Target, a type II toxin-antitoxin system HicB family antitoxin from Planctomycetota (possibly one domain of the protein): MSHYHINIFWSEEDGAFVADAPDLESCSALGSTPEGALRELKRAMRAWMAAAKRAKRPVPPARYRPAIYQAG

Starting design, a 77-residue minibinder: SIEEFKKAARELFKAILKGDLEKAYELQFSITDEMKSFSKEEKEEALQFVVQEIKENKLASNMAYNLLKAVARAVAQ

Here is the predicted structure of the unmutated complex.
């Protein structure tokens, strides 16, 4: 599996932890714990990629760079 | 069209209820592609529709909220 960046954070708006894969459009998941959100995101990523393959859409490269690695 | 969006969104929610995540993401791709040509007003109508459908169907699914966030993001642009 490519090394996609994953963000995990608490969302006051959703009242839950959010796990997000910014390289994969609209691929995120919720969980009551950070670990649960990550688990749900992994399921979502697998389904996302399977759907993209079936729809003959290119799977995006892992290009996201978090702020700690961005040139400033 | 907005009518095609609404039809696809309903099918997406049906796929979620059946647990068919691959179908749900496939429909989400179609929905987001359709929205690229929407006016600001059509995007706002799409947002209201998704919010209403989530409430009426009592959807508490990650996929339903993924669609909601995607539509809300499009409105903000």
């Amino acid at each position: 599996m490519s090394h996609y960046h994953i963000n995990i954070f608490w969302s006051e708006e959703d009242g839950a932890f959010v796990a997000d894969a910014p390289d994969l459009e609209s691929c995120s998941a919720l969980g009551s714990t950070p670990e649960g959100a990550l688990r749900e995101l992994k399921r979502a990523m697998r389904a996302w990629m399977a759907a993209a393959k079936r729809a003959k859409r290119p799977v995006p490269p892992a290009r996201y760079r978090p702020a700690i690695y961005q040139a400033g | 069209s907005i009518e095609e969006f609404k039809k696809a969104a309903r099918e997406l929610f049906k796929a979620i209820l059946k647990g068919d995540l691959e179908k749900a993401y496939e429909l989400q791709f179609s929905i987001t592609d359709e929205m690229k040509s929407f006016s600001k007003e059509e995007k706002e109508e799409a947002l209201q529709f998704v919010v209403q459908e989530i409430k009426e169907n009592k959807l508490a699914s990650n996929m339903a909220y993924n669609l909601l966030k995607a539509v809300a993001r499009a409105v903000a642009q």

The site on the target combined a helical face (E40, R43, A44, A47, W48, A50, A51, A52, R54, A55), strand residues (V18, S28, A29, L30) and loop residues (E13, D14, E25, S26, C27, R57). All structures and binding effects described here came from computation, and none was measured.

Helix 2 of the starting binder lay against the helical face. Its L21, E22, Y25 and F29 covered the target's alanines and W48, its E22 and E26 formed salt bridges with target R54, and its D33 paired with target R57. Binder Q28 hydrogen-bonded to the backbone of target S26. From helix 4, N62, Y65 and N66 met the target strand at S28, A29 and L30. Each candidate was built on the template, meaning the best design so far, and compared with it.

Y25H, in binder helix 2, came out behind in the prediction. The tyrosine had rested against target A44, A47 and W48, whereas the histidine candidate could not be placed reliably on the target. A smaller, more polar ring was probably a poor match for this patch of methyl groups and tryptophan. The template kept Y25.

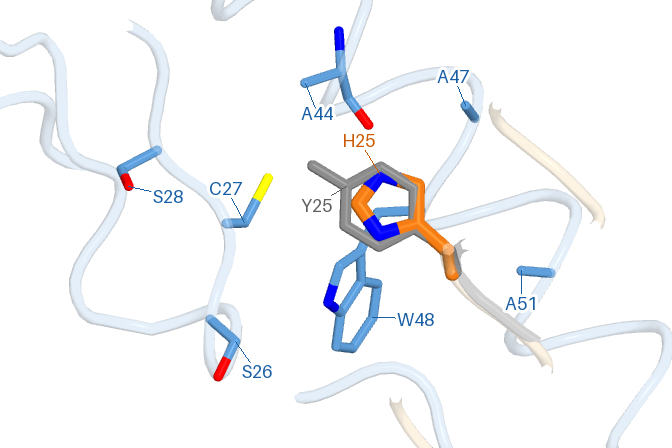
Y25H near target A44, A47 and W48, with the old side chain in gray, the new one in orange and target residues in blue. Here and below, any dashes link polar atoms that lie close in one sampled model; the description keeps to bonds found in a majority of the models.

With N62D, in helix 4, predicted binding was essentially unchanged. The asparagine had touched target A29 and hydrogen-bonded to the backbone of L30. The aspartate bonded to the backbone of A29 and touched L30 instead. Elsewhere, binder R73 gained a salt bridge to target E25, binder N66 lost its bond to the backbone of target S28, and binder E22 shifted from target A47 to A51. These exchanges apparently balanced, and N62 stayed.

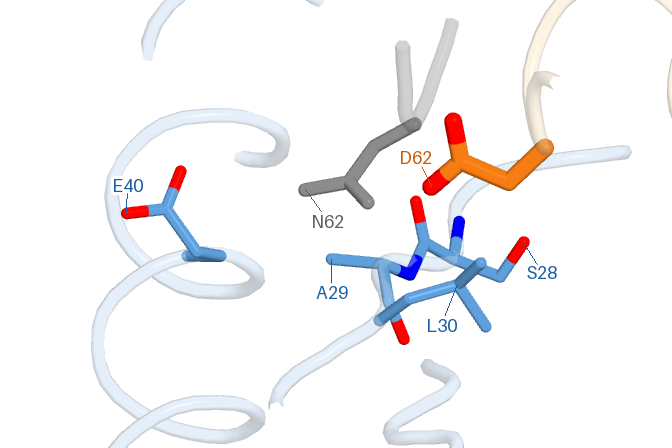
N62D beside target S28, A29, L30 and E40.

E22M, in helix 2, left predicted binding about where it was. The glutamate had lain against target A47 and A50 and formed a salt bridge with R54, while the methionine lay along A50, A51 and R54. Nonpolar contact may have compensated for the lost charge pair. The replacement was not carried forward.

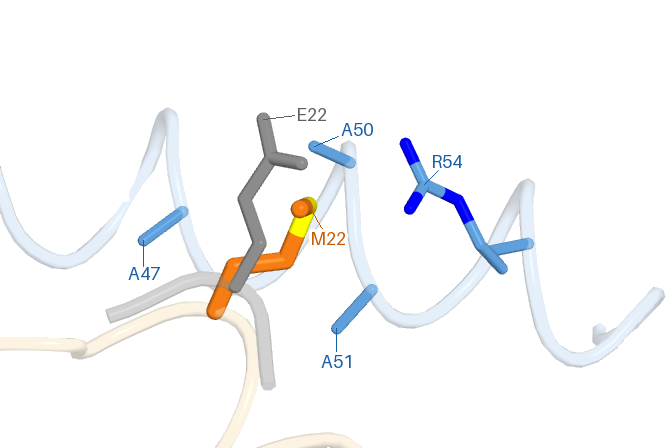
E22M with target A47, A50, A51 and R54.

Predicted binding was reduced by F29H, also in helix 2. The phenylalanine had sat among target W48, A51, A52 and R57, and with histidine no dependable binding arrangement emerged. This suggested that the spot called for a larger or less polar ring. F29 was retained.

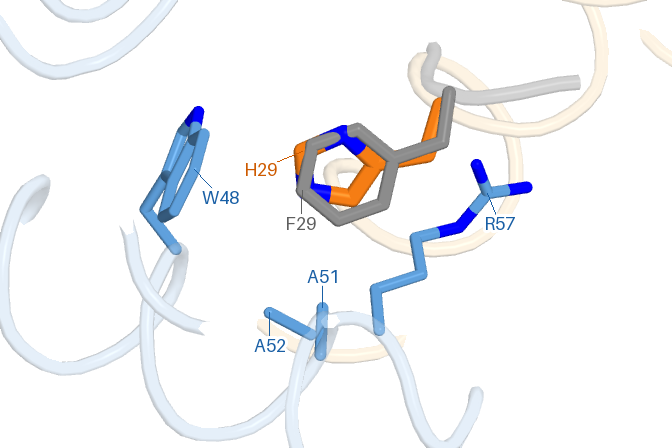
F29H among target W48, A51, A52 and R57.

Y25F came out ahead in the prediction. The phenylalanine met the same target residues as the tyrosine, A44, A47 and W48, so the ring seemed sufficient, and the hydroxyl may have been a cost in nonpolar surroundings. Helix 4 contacts shifted as well. Binder N62 gained a hydrogen bond to target E40, binder R73 gained one to target S26, and binder Y65 reached target S28, while binder N66 lost a bond to that serine. The candidate became the template.

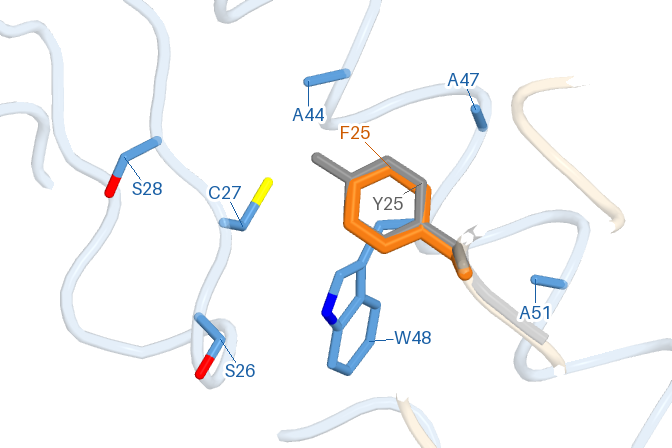
Y25F with target A44, A47, W48 and A51 and the stretch from S26 to S28.

For K6Q, in helix 1, predicted binding showed no real change. Neither the lysine nor the glutamine made a lasting contact with the target, consistent with a charge that mattered little to the interface. The template kept K6.

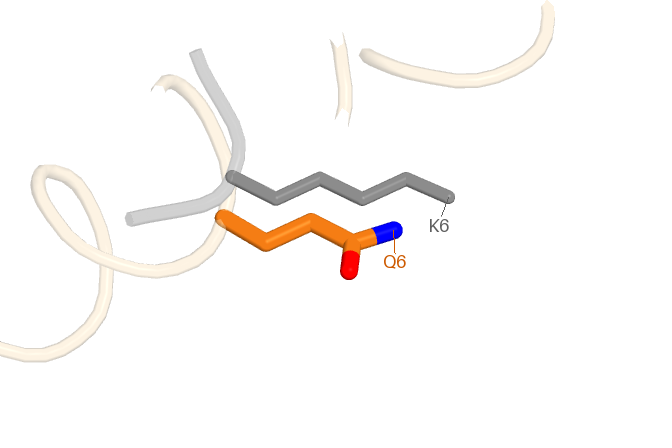
K6Q, with no target residue close enough to be drawn.

The helix 2 pair K23E/E26V improved predicted binding. Binder K23 had made no steady contact, but glutamate there formed a salt bridge with target R54. At binder position 26, valine gave up the glutamate's salt bridge to R54 while staying against target A51 and R54. In helix 4, N66 regained a hydrogen bond to target S28 and Y65 lost touch with it.

The arginine's acidic partner had in effect moved along the helix, replacing a like charge and leaving a nonpolar group next to the target's alanine. That was a plausible source of the gain, although neither replacement was tried alone. Both entered the template.

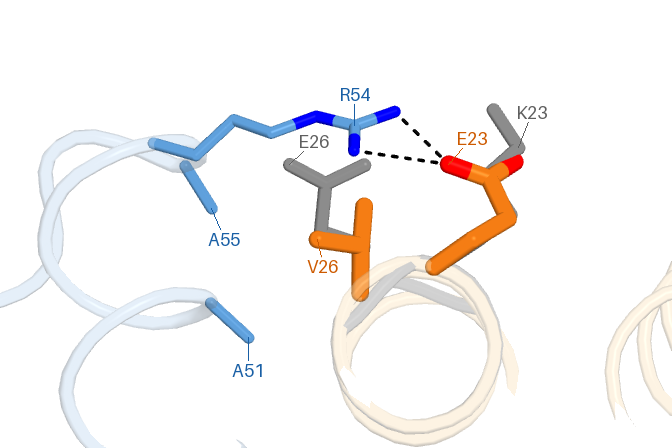
K23E/E26V facing target A51, R54 and A55.

N62A/V71A, both in helix 4, fell behind the template in the prediction. Binder N62 had touched target A29 and L30 and hydrogen-bonded to the L30 backbone and to E40. Alanine kept only the A29 contact. Position 71 had no steady target contact with either side chain.

Further off, binder Q28 and N66 lost their bonds to the backbone of target S26 and S28, respectively, and binder Y65 lost its bond to target D14. New contacts of binder L21, E22 and N66 with target R43, R54 and S26, in that order, evidently did not compensate. This candidate could not separate the two replacements, and neither was kept.

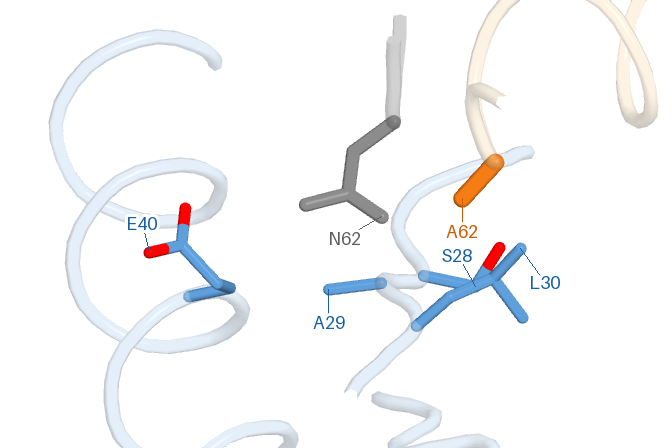
The N62A replacement of N62A/V71A, beside target S28, A29, L30 and E40.

N62A alone also reduced predicted binding. Again the alanine touched only target A29, without the hydrogen bonds to L30 and E40. Since aspartate had been tolerated on an earlier template, the position seemed to need a polar side chain able to bond to the target strand. N62 remained.

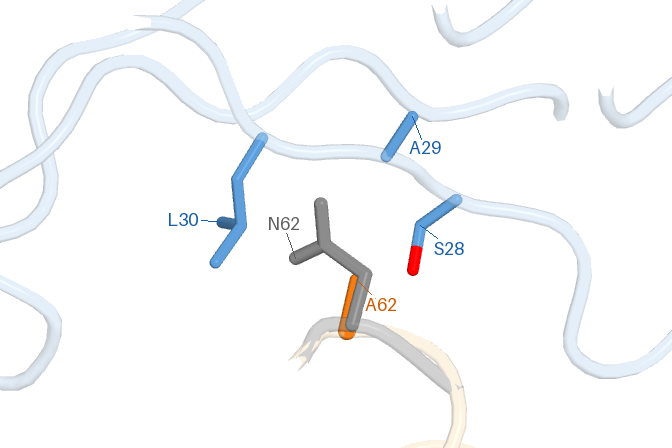
N62A near target S28, A29 and L30, with the old binder laid onto the new pose.

F25R came out behind in the prediction. The arginine hydrogen-bonded to the backbone of target S26 and lay against W48 and A51, but it gave up the phenylalanine's contacts with A44 and A47. Binder Q28 also lost its own bond to that S26 backbone. Together with the histidine and tyrosine results, this pointed to a preference for a nonpolar ring at binder position 25, and phenylalanine stayed.

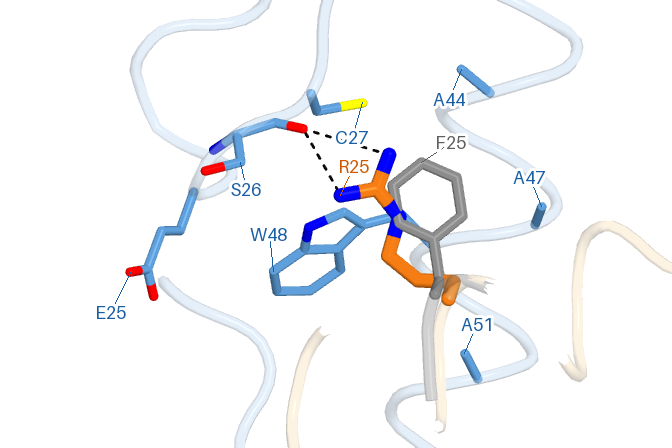
F25R with target A44, A47, W48 and A51 and the loop from E25 to C27.

With F29Y, predicted binding was sharply reduced. The tyrosine still met target A51, A52 and R57 and now reached A55, but it had lost W48. The hydrogen bond from binder Q28 to the backbone of target S26 disappeared too. The added hydroxyl may have been impossible to accommodate without pushing the ring off the tryptophan. The template was left as it was.

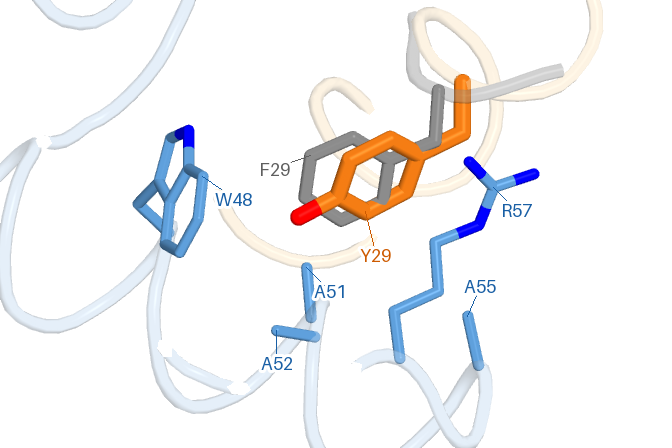
F29Y among target W48, A51, A52, A55 and R57.

The prediction placed F29H/R73Q, in helices 2 and 4, behind the template. Of the phenylalanine's target partners, histidine kept only R57, losing W48, A51 and A52. Glutamine at binder position 73 only grazed target S26, to which the arginine had hydrogen-bonded. F29H had been unfavorable by itself in the starting design and might account for the loss, but the share of R73Q was unresolved. Both were dropped.

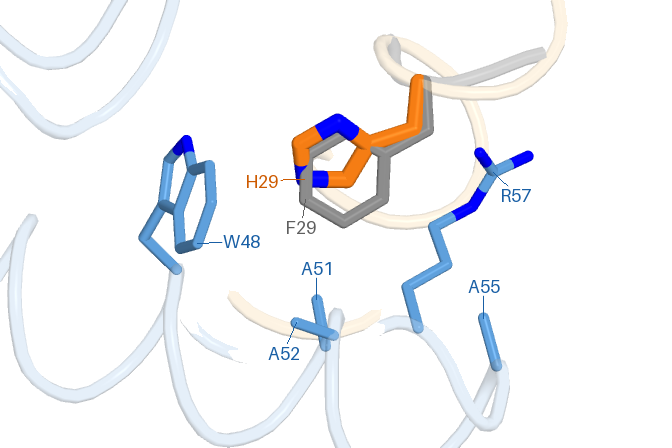
The F29H replacement of F29H/R73Q, with target W48, A51, A52, A55 and R57.

F5L, in helix 1, came out ahead in the prediction. Neither side chain had a steady contact with the target, so the contacts did not explain the gain. An effect on how the binder's own helices fitted together was possible but unconfirmed. L5 became part of the template.

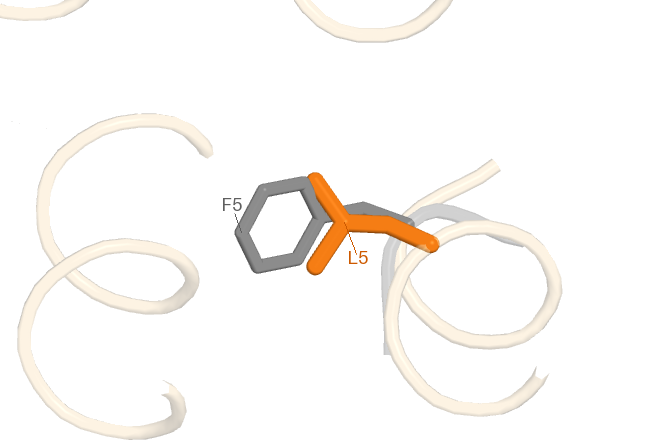
F5L, with no target residue near enough to appear.

Predicted binding was about the same after M63A, in helix 4. Although next in sequence to the strand-binding N62, this position made no persistent target contact as methionine or as alanine. The long side chain appeared dispensable for the modelled interface, but with nothing gained, the template kept M63.

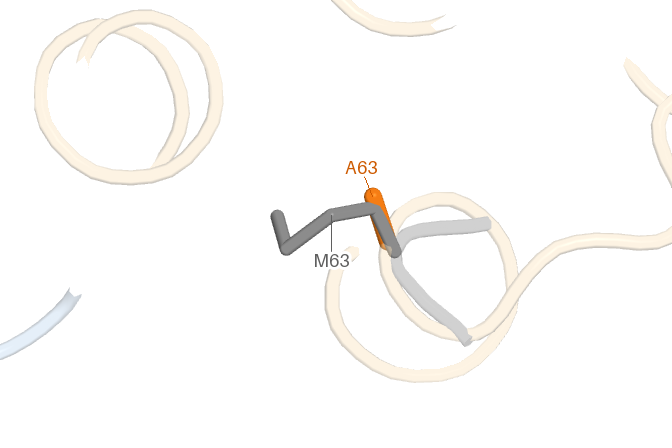
M63A, with no target residue within drawing range.

V50I, in helix 3, left predicted binding effectively unchanged. The replacement added one carbon to a branched nonpolar side chain, and neither version engaged the target. It was not adopted.

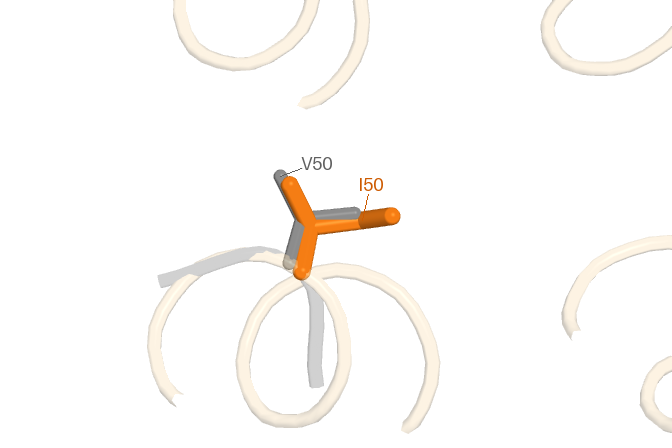
V50I, with no target residue close enough to be shown.

F29L reduced predicted binding. Leucine only brushed target A51, A52, A55 and R57 and no longer met W48. Nonpolar character alone therefore seemed insufficient. Histidine, tyrosine and leucine had all failed to reproduce the phenylalanine's contact with the tryptophan, suggesting a need for its particular size and flat, nonpolar shape. F29 stayed in place.

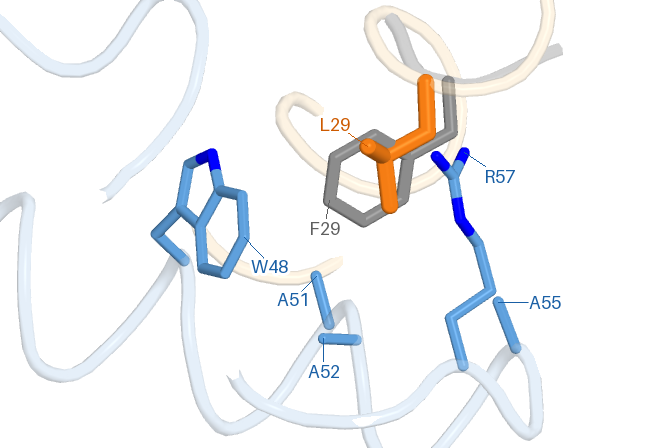
F29L among target W48, A51, A52, A55 and R57.

V71A by itself, in helix 4, came out behind in the prediction. Neither residue made a steady target contact, which left the loss unexplained by the interface, though the valine may have helped support the binder's fold. Each half of N62A/V71A had thus been unfavorable alone, and V71 was retained.

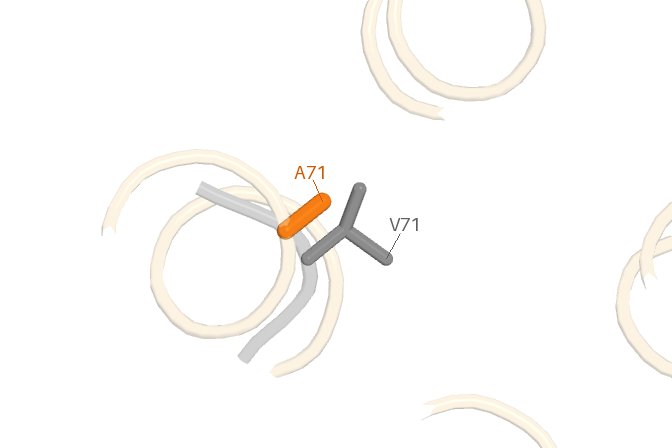
V71A, with no target residue near enough to be drawn.

The best design overall carried F5L/K23E/Y25F/E26V. It came out far ahead of the starting design in the prediction, with a confidently modelled interface.

Final sequence: SIEELKKAARELFKAILKGDLEEAFVLQFSITDEMKSFSKEEKEEALQFVVQEIKENKLASNMAYNLLKAVARAVAQ

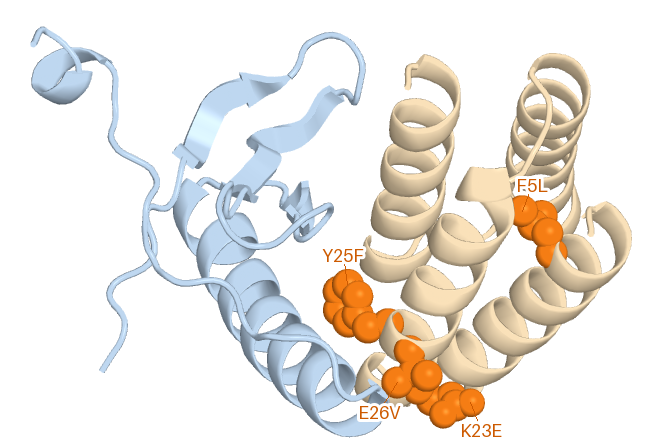
The whole final complex, with the target in pale blue, the binder in pale orange and the side chains that differ from the start as orange spheres.

Against this target, the predictions favored two phenylalanines on binder helix 2, with F25 over target A44, A47 and W48, and F29 among target W48, A51, A52 and R57. Around them, binder L21 and V26 supplied nonpolar contact with the target's alanines. Acidic side chains met the target's arginines, with binder E22 and E23 on R54 and binder D33 on R57, although methionine served about as well at position 22.

Along the target's strand and loops, the favored design relied on hydrogen bonds. Binder position 62 did best with a polar side chain that could reach the strand backbone, either asparagine or aspartate. Binder Q28 and N66 bonded to the backbone of target S26 and S28, and binder Y65 bonded to target D14 while covering L30. These residues, like L21 and D33, were never replaced, so their importance was inferred from contacts alone.

The predictions disfavored polar or charged groups at binder position 25, every alternative tried at 29 (tyrosine most strongly), and trimming position 62 to alanine. Away from the interface, they favored leucine over phenylalanine at binder position 5 and valine over alanine at 71, so positions without target contacts could not be assumed free to change.